# Fitting a nanobody to a bacterial alpha/beta hydrolase

The surface this nanobody covers combines a helical face, short strands and the loops near the N-terminus of a bacterial alpha/beta hydrolase. All structures and outcomes here come from prediction, not measurement, and real binding may differ.

Target: MAGEPRLETTVHVAGGSFGGDGPDSLRNPALYIGGDEDFATANMERDYTNTDVPVWFNVLDDTDHIYATRNGRHLITAWLRWHLADEEFRRTEDFLSPDCTFCGLGEVRHKNW

Starting nanobody: QVQLQESGGGLVQAGGSLRLSCKASGITFEDLLVTWYRQAPGKERELVALIWDEDLPLTVDSVKGRFTISRDNVQNTVYLEMNNLKPEDTAVYYCNARDLRYFRDYWGQGTQVTVSS

Predicted starting complex, target first:
């Protein structure tokens, strides 16, 4: 399909590129959600290292590949409301402050903000 | 194999209503980000509405208050309820579903909505 539309953000759960080149196409802020019991998290960590866009990454506690979306469901909702519904208060309160709402779910990293 | 099938389009007079459906086979909508786009003749495809869960149905400003997106997990179907239709709503409407775990989008073939004045 020619001319596919893009959302102003991307969300990546429990999977990354196999060659580490997936981030080369990113143009907008990206959310990464992995699990600490998920074999795919290493690919996501490599993709996180290689991205140059604003990015937020949480490796969720006690979470395997199958449950990452469900364990991160409210986090995903808050992210989409921040970027697609213009709820700008979430930038600080939910994601970027040291005591952010979703910081306690696992190991958080972010860069390029 | 995953397929999305839109239905419910047609010709309607201004002020009328239609309900579009996007039914999935080969995958369930419960864990997918589902988006409706539309494309009018000579224009780029544009976002109309999306749904992630019960807390994130979202419509763009141009259709806010007139269009409602909803999901029925039993029927594995996403709906776009379109009320108070206007001629500028005339377009082909497309359903997209994104599986956040696998970097995969699925697209339907589109359903035509035509609003006469």
């Amino acid at each position: 399909m020619a001319g596919e539309p893009r959302l102003e953000t991307t969300v990546h759960v429990a999977g990354g590129s196999f060659g580490g080149d997936g981030p080369d196409s990113l143009r907008n802020p990206a959310l990464y959600i992995g699990g600490d019991e998920d074999f795919a998290t290493a690919n996501m960590e490599r993709d996180y290292t290689n991205t140059d866009v604003p990015v937020w990454f949480n490796v969720l506690d006690d979470t395997d590949h199958i449950y990452a979306t469900r364990n991160g469901r409210h986090l995903i909702t808050a992210w989409l409301r921040w970027h697609l519904a213009d709820e700008e208060f979430r930038r600080t309160e939910d994601f970027l402050s040291p005591d952010c709402t979703f910081c306690g779910l696992g190991e958080v990293r972010h860069k390029n903000w | 194999q995953v397929q999305l099938q839109e239905s419910g389009g047609g010709l309607v007079q201004a002020g009328g209503s239609l309900r579009l459906s996007c039914k999935a086979s080969g995958i369930t909508f419960e864990d997918l980000l589902v988006t409706w786009y539309r494309q009018a003749p000579g224009k780029e495809r544009e976002l109309v509405a999306l749904i992630w869960d019960e807390d994130l149905p979202l419509t763009v400003d141009s259709v806010k208050g007139r269009f409602t997106i909803s999901r029925d997990n039993v029927q594995n179907t996403v709906y776009l309820e379109m009320n108070n239709l206007k001629p500028e709503d005339t377009a082909v409407y497309y359903c997209n579903a994104r599986d956040l775990r696998y970097f995969r989008d699925y697209w339907g073939q589109g359903t035509q909505v035509t609003v006469s004045s």

Numbering is sequential along each chain, with no antibody scheme. Each mutant makes one replacement in the incumbent, the best nanobody so far, and is compared with it. Replaced residues are always the binder's, and their contact partners the target's.

## CDR3 and the target's strands and loops

How does p.Arg101Tyr affect the thermodynamic favourability of binding?

Result: It is predicted to go down. Arg101, in CDR3, rests against target Val13, whereas the tyrosine mutant cannot be placed reliably. A rigid ring may fit poorly here, but that is a guess.

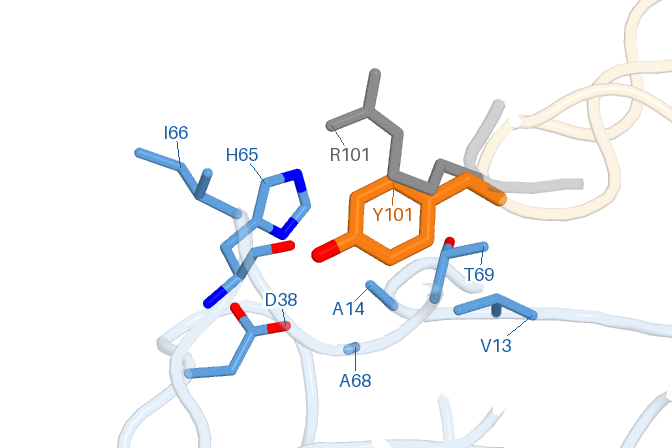
p.Arg101Tyr overlaid on the earlier pose near target Val13 and Ile66, with the old side chain gray, the new one orange and target residues blue. Dashes in these pictures mark polar contacts in a single prediction; the text follows the consensus of the predictions, so the two can differ.

What's the verdict on p.Phe103Tyr?

Result: Neutral, with predicted binding about the same. This CDR3 phenylalanine lies against target His12 and Gly16, while tyrosine only grazes Gly15, Ser17 and Pro23. The added hydroxyl brings no evident benefit.

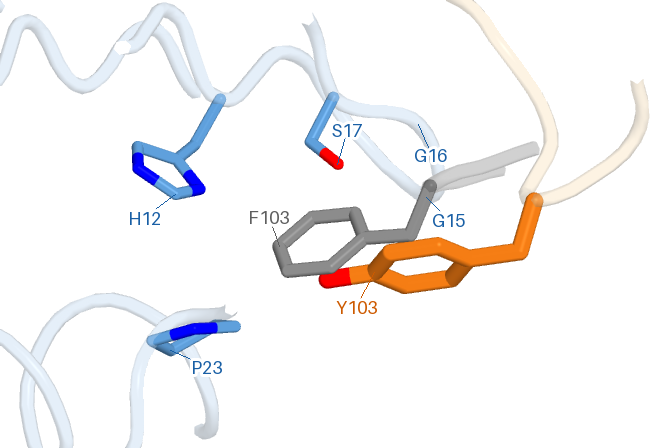
p.Phe103Tyr with target His12, Gly15, Gly16, Ser17 and Pro23.

Can p.Arg101Asn be regarded as beneficial for engaging the target?

Result: Yes, it is predicted to be. Giving up arginine's contact with target Val13, asparagine nestles against Thr69 and hydrogen-bonds to it and to the Ile66 backbone. Binder Leu100 also gains a backbone hydrogen bond with target Gly16. A short amide seems well matched to these polar groups, and this mutant becomes the incumbent.

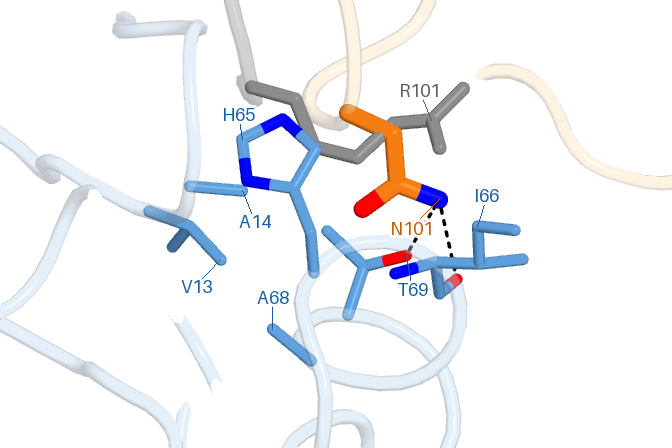
p.Arg101Asn with target Val13, Ile66 and Thr69.

If p.Arg98Asn were built, would it beat the incumbent?

Result: Probably not; it is predicted to fall short. Arg98, in CDR3, forms a salt bridge with target Glu4 and a hydrogen bond to the Ser17 backbone. Asparagine, shorter and uncharged, keeps neither and merely brushes Ser17 and Phe18.

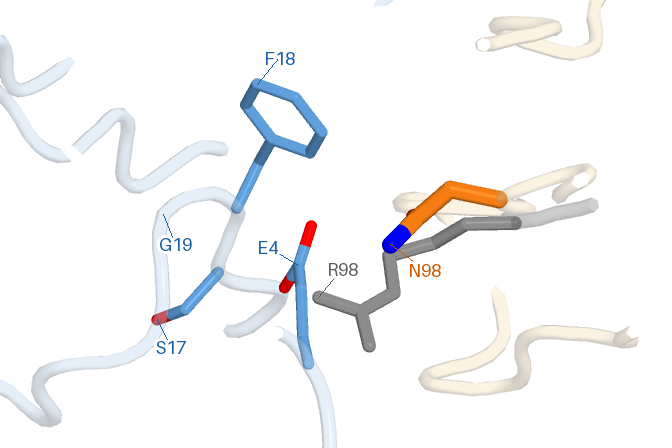
p.Arg98Asn with target Glu4, Ser17 and Phe18.

Would p.Phe103Tyr help or hurt now that Asn101 is in place?

Result: It is predicted to hurt. Tyrosine settles against target Gly16, which phenylalanine now only skims, but binder Asn101 loses its packing on target Thr69, and binder Trp107 leaves target Gly3. A replacement's effect can evidently depend on its neighbours.

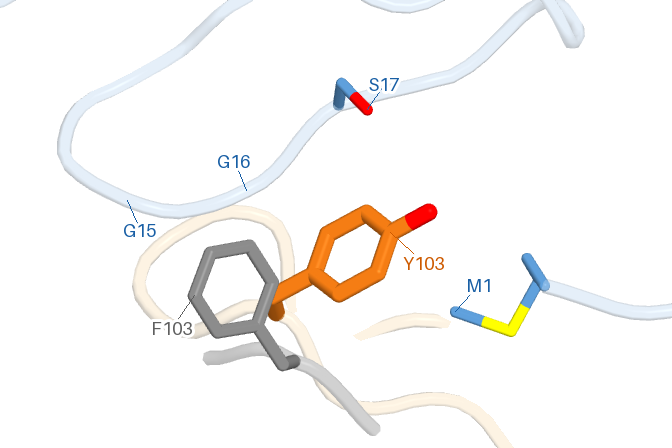
p.Phe103Tyr with target Gly15, Gly16 and Ser17.

## Around target Phe18 and the nearby helices

Is p.Leu50Met expected to enhance or reduce affinity?

Result: It is expected to reduce it. Leu50, in CDR2, sits against target Phe18, while methionine contacts Leu84 instead. Both are hydrophobic, so leucine's branched shape may be what suits this spot.

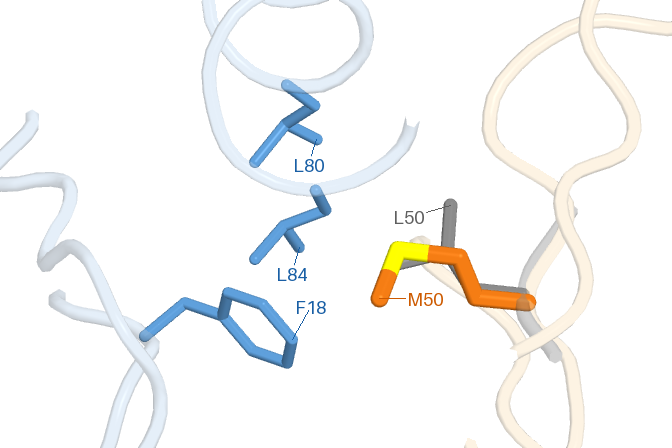
p.Leu50Met with target Phe18, Leu80 and Leu84.

What does p.Asn101His do to the favourability of binding?

Result: The prediction is that it falls. Histidine packs against and hydrogen-bonds to target His65, abandoning asparagine's bonds to Ile66 and Thr69. The ring is probably too bulky to reproduce that arrangement.

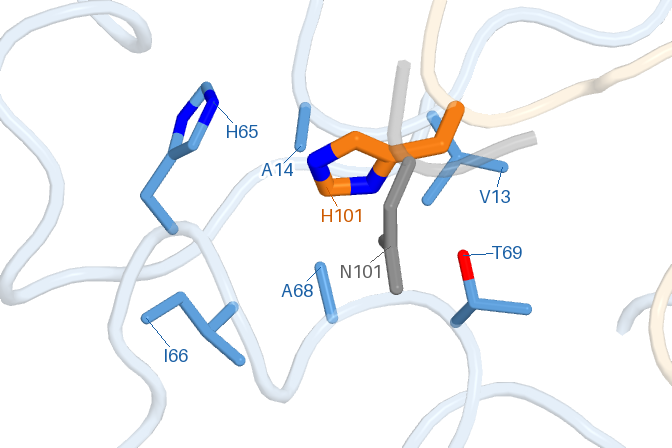
p.Asn101His with target His65, Ile66 and Thr69.

What's the verdict on p.Thr35Ala?

Result: Unfavourable, with weaker predicted binding. Thr35, in CDR1, only grazes target Phe18, and alanine has no stable contact. Binder Trp107 also loses target Gly3 and Glu4, so the threonine may support the interface indirectly.

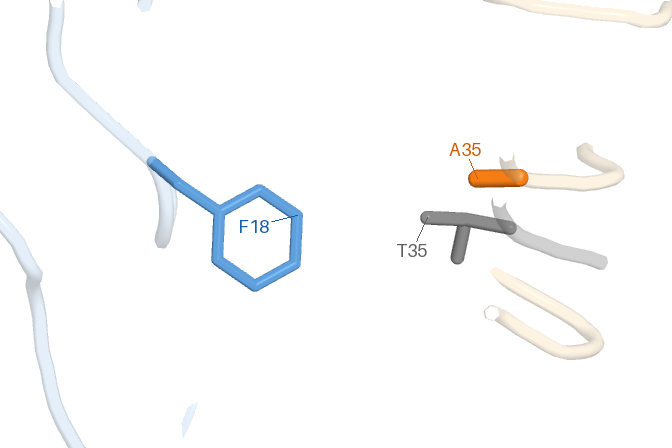
p.Thr35Ala with target Phe18.

Can p.Leu50Arg be considered beneficial?

Result: No, it is predicted to be severely detrimental. Leucine's contact with target Phe18 gives way to a complex with no trustworthy arrangement. Burying a long, charged side chain among hydrophobic residues is the likely cost.

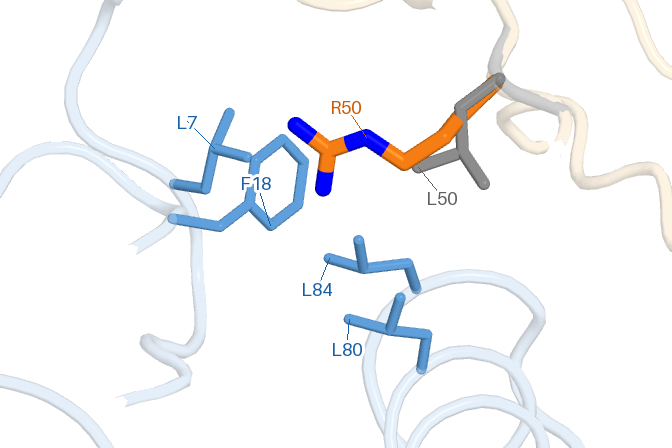
p.Leu50Arg overlaid on the earlier pose, with target Leu7, Phe18, Leu80 and Leu84.

Would a p.Arg98Thr mutant outdo the incumbent?

Result: Probably not; its predicted binding is weaker. Threonine just brushes target Ser17 and Phe18, forfeiting the Glu4 salt bridge and the Ser17 backbone bond. As with asparagine, the missing reach and charge offer a plausible explanation.

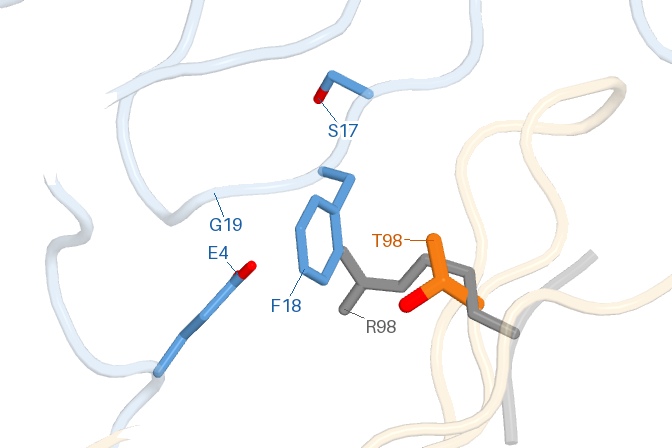
p.Arg98Thr with target Glu4, Ser17 and Phe18.

Would p.Asp53Asn help or hurt the interaction?

Result: Hurt, according to the prediction. Asp53, in CDR2, forms a salt bridge with target Arg73, which asparagine hardly contacts. The two side chains are similar in shape, which points to the lost charge.

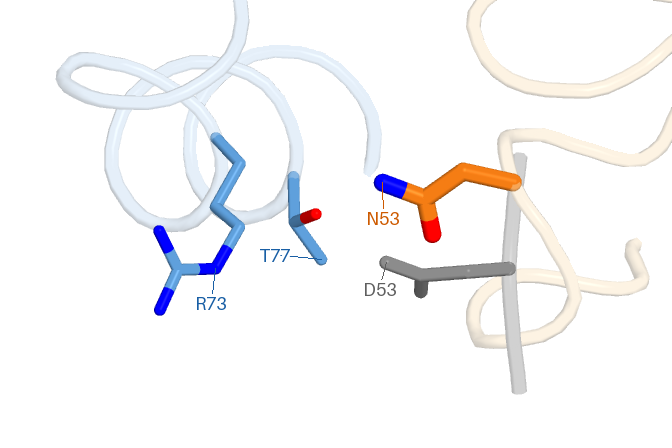
p.Asp53Asn with target Arg73 and Thr77.

Should p.Asn101Lys raise or lower affinity?

Result: It is expected to lower it. Lysine swaps the bonds to target Ile66 and Thr69 for one to the His65 backbone. The binder shifts, and its Leu33 and Leu50 both leave target Phe18. Again, a side chain larger than asparagine seems to fit less well.

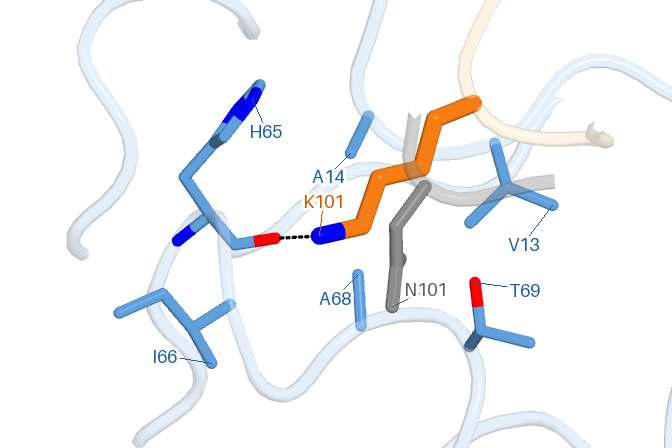
p.Asn101Lys with target His65, Ile66 and Thr69.

How is the favourability of binding affected by p.Leu50Asp?

Result: It is predicted to drop sharply. Leucine lies against target Phe18, but with aspartate no dependable placement emerges. Since both charges fare badly, this patch appears to need a nonpolar partner.

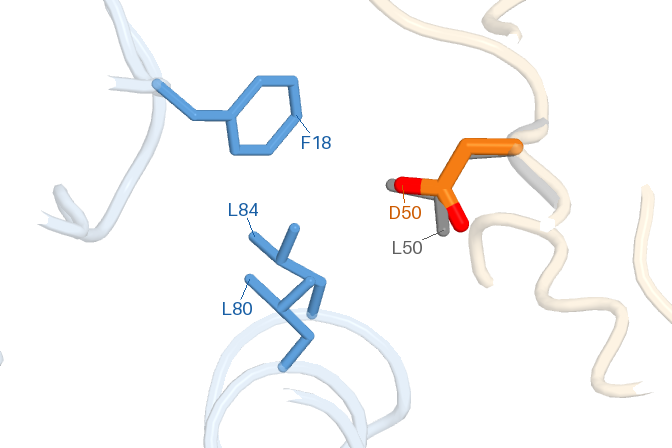
p.Leu50Asp overlaid on the earlier pose, with target Phe18, Leu80 and Leu84.

## The helical face and the rim

What's the verdict on p.Leu58Phe?

Result: Unfavourable, as modelled binding weakens. Leu58, in CDR2, spans target Leu80, Leu84 and Ala85, while phenylalanine keeps only Leu84. A flat ring probably follows this helical surface less closely.

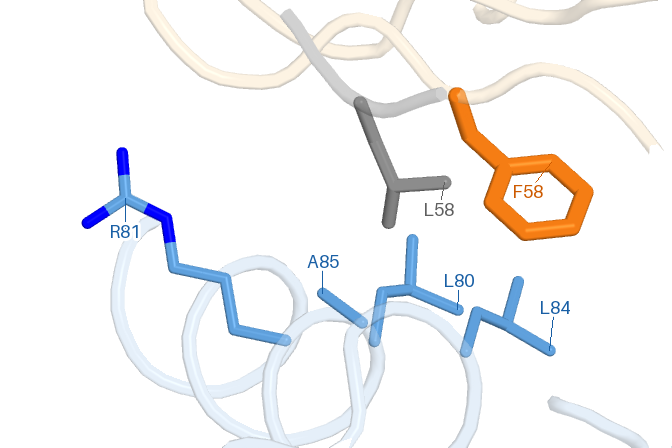
p.Leu58Phe with target Leu80, Leu84 and Ala85.

Can p.Trp52Phe be regarded as beneficial?

Result: Yes, predicted binding improves. Like tryptophan, the smaller ring at this CDR2 position meets target Thr69, Arg73 and Ile76. Binder Leu50 now reaches target Leu80, and binder Asp53 trades its Arg73 salt bridge for a hydrogen bond to target His74. Less bulk may let CDR2 seat better. This mutant takes over as incumbent.

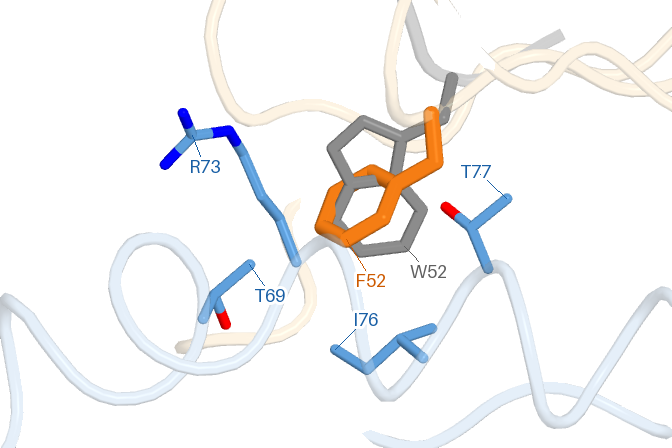
p.Trp52Phe with target Thr69, Arg73 and Ile76.

If p.Leu100Thr were built, would it beat the incumbent?

Result: Probably not; the prediction puts it behind. Leu100, in CDR3, packs against target Val13 and Ser17 and makes a backbone hydrogen bond with Gly16. Threonine exchanges these for a hydrogen bond to Thr69, apparently too little compensation.

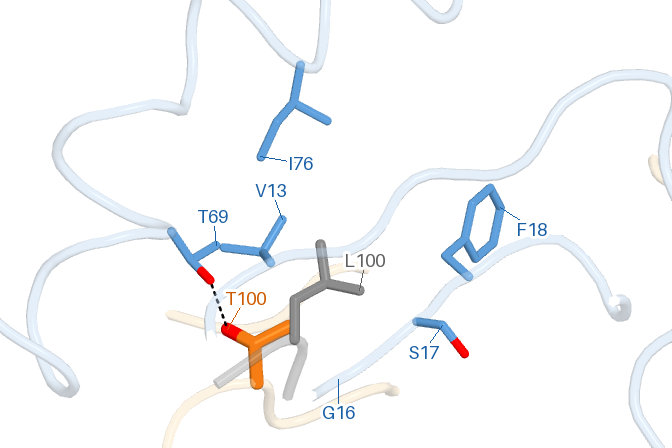
p.Leu100Thr with target Val13, Gly16, Ser17 and Thr69.

Would p.Leu56His help or hurt?

Result: Neither, really, in the prediction. Leu56, in CDR2, leans on target Thr77 and Arg81, which histidine touches only lightly. That packing may matter little, or gains elsewhere, such as binder Arg98 meeting target Phe18, may offset it. Leucine stays.

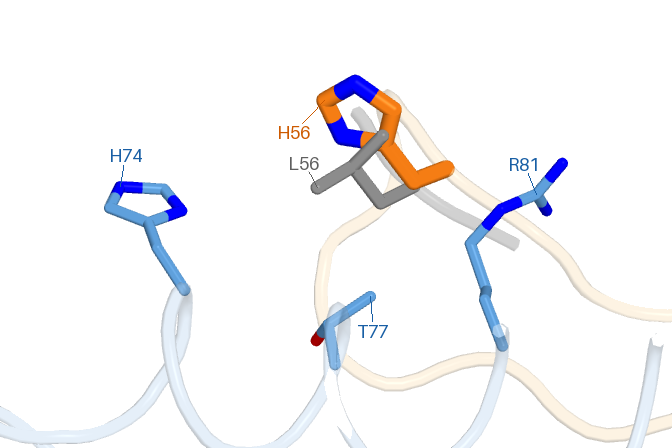
p.Leu56His with target Thr77 and Arg81.

Is p.Phe52Leu expected to enhance or reduce affinity?

Result: It is expected to enhance it. Leucine keeps phenylalanine's contacts with target Thr69, Arg73 and Ile76. Binder Asp53 regains its salt bridge to target Arg73, and binder Asn101 packs against target Ile66. The site seems to prefer a compact hydrophobe with no ring. This is the new incumbent.

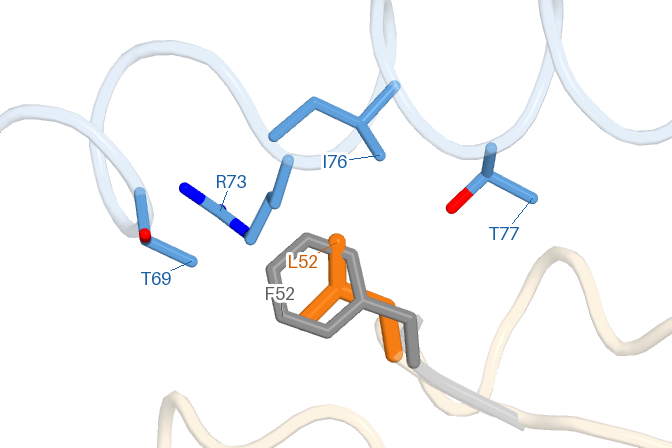
p.Phe52Leu with target Thr69, Arg73 and Ile76.

What does p.Asp105Val do to the favourability of binding?

Result: It is predicted to go up, and the replacement is kept. Neither residue at this CDR3 position holds a steady target contact, so the cause is uncertain. Binder Tyr37 gains packing and a hydrogen bond with target Glu4, while the Asp53 salt bridge disappears again. Removing a negative charge may ease the approach to Glu4.

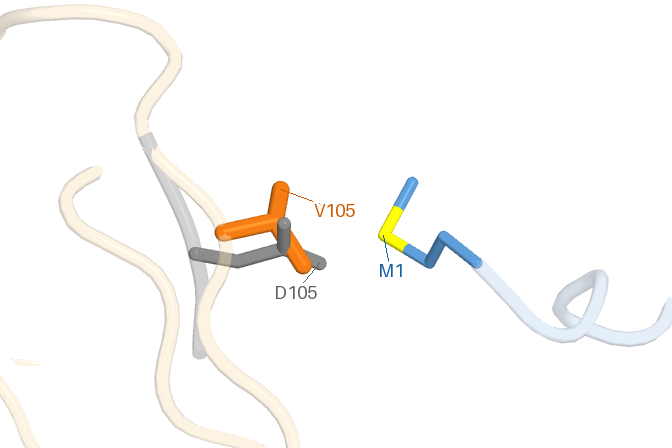
p.Asp105Val with target Met1.

## What this surface wants

The best design combines p.Arg101Asn, p.Trp52Leu (reached through phenylalanine) and p.Asp105Val. It is predicted to bind far better than the start, with a confidently modelled interface.

Final nanobody: QVQLQESGGGLVQAGGSLRLSCKASGITFEDLLVTWYRQAPGKERELVALILDEDLPLTVDSVKGRFTISRDNVQNTVYLEMNNLKPEDTAVYYCNARDLNYFRVYWGQGTQVTVSS

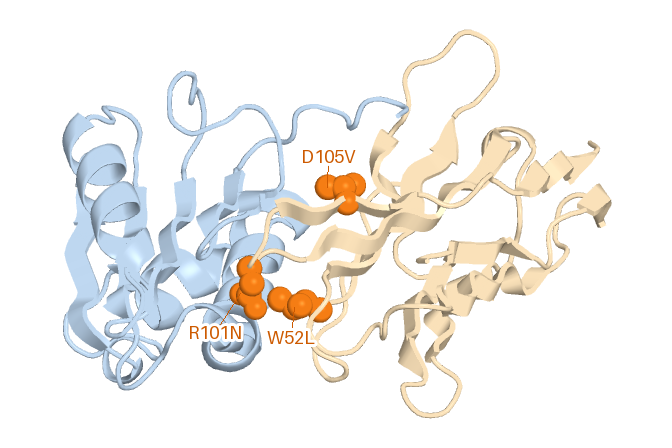
The final complex, with the target pale blue, the binder pale orange and side chains that differ from the start as orange spheres.

Along the hydrophobic face, the predictions favor leucines: binder Leu50 against target Phe18 and Leu80, Leu52 against Thr69, Arg73 and Ile76, and Leu58 against Leu80, Leu84 and Ala85. They disfavor rings at 52 and 58, methionine at 50 and, above all, charge at 50.

In CDR3, they favor the long, positive Arg98 for target Glu4, the hydrophobic Leu100 for target Val13, and the small amide of Asn101 for target Ile66 and Thr69. Short neutral residues at 98, threonine at 100 and larger side chains at 101 all do worse.

Elsewhere on the binder, the predictions favor keeping Thr35, Phe103 and Asp53, although the last one's salt bridge comes and goes. Position 56 tolerates histidine, and at 105 valine is preferred to a negative charge.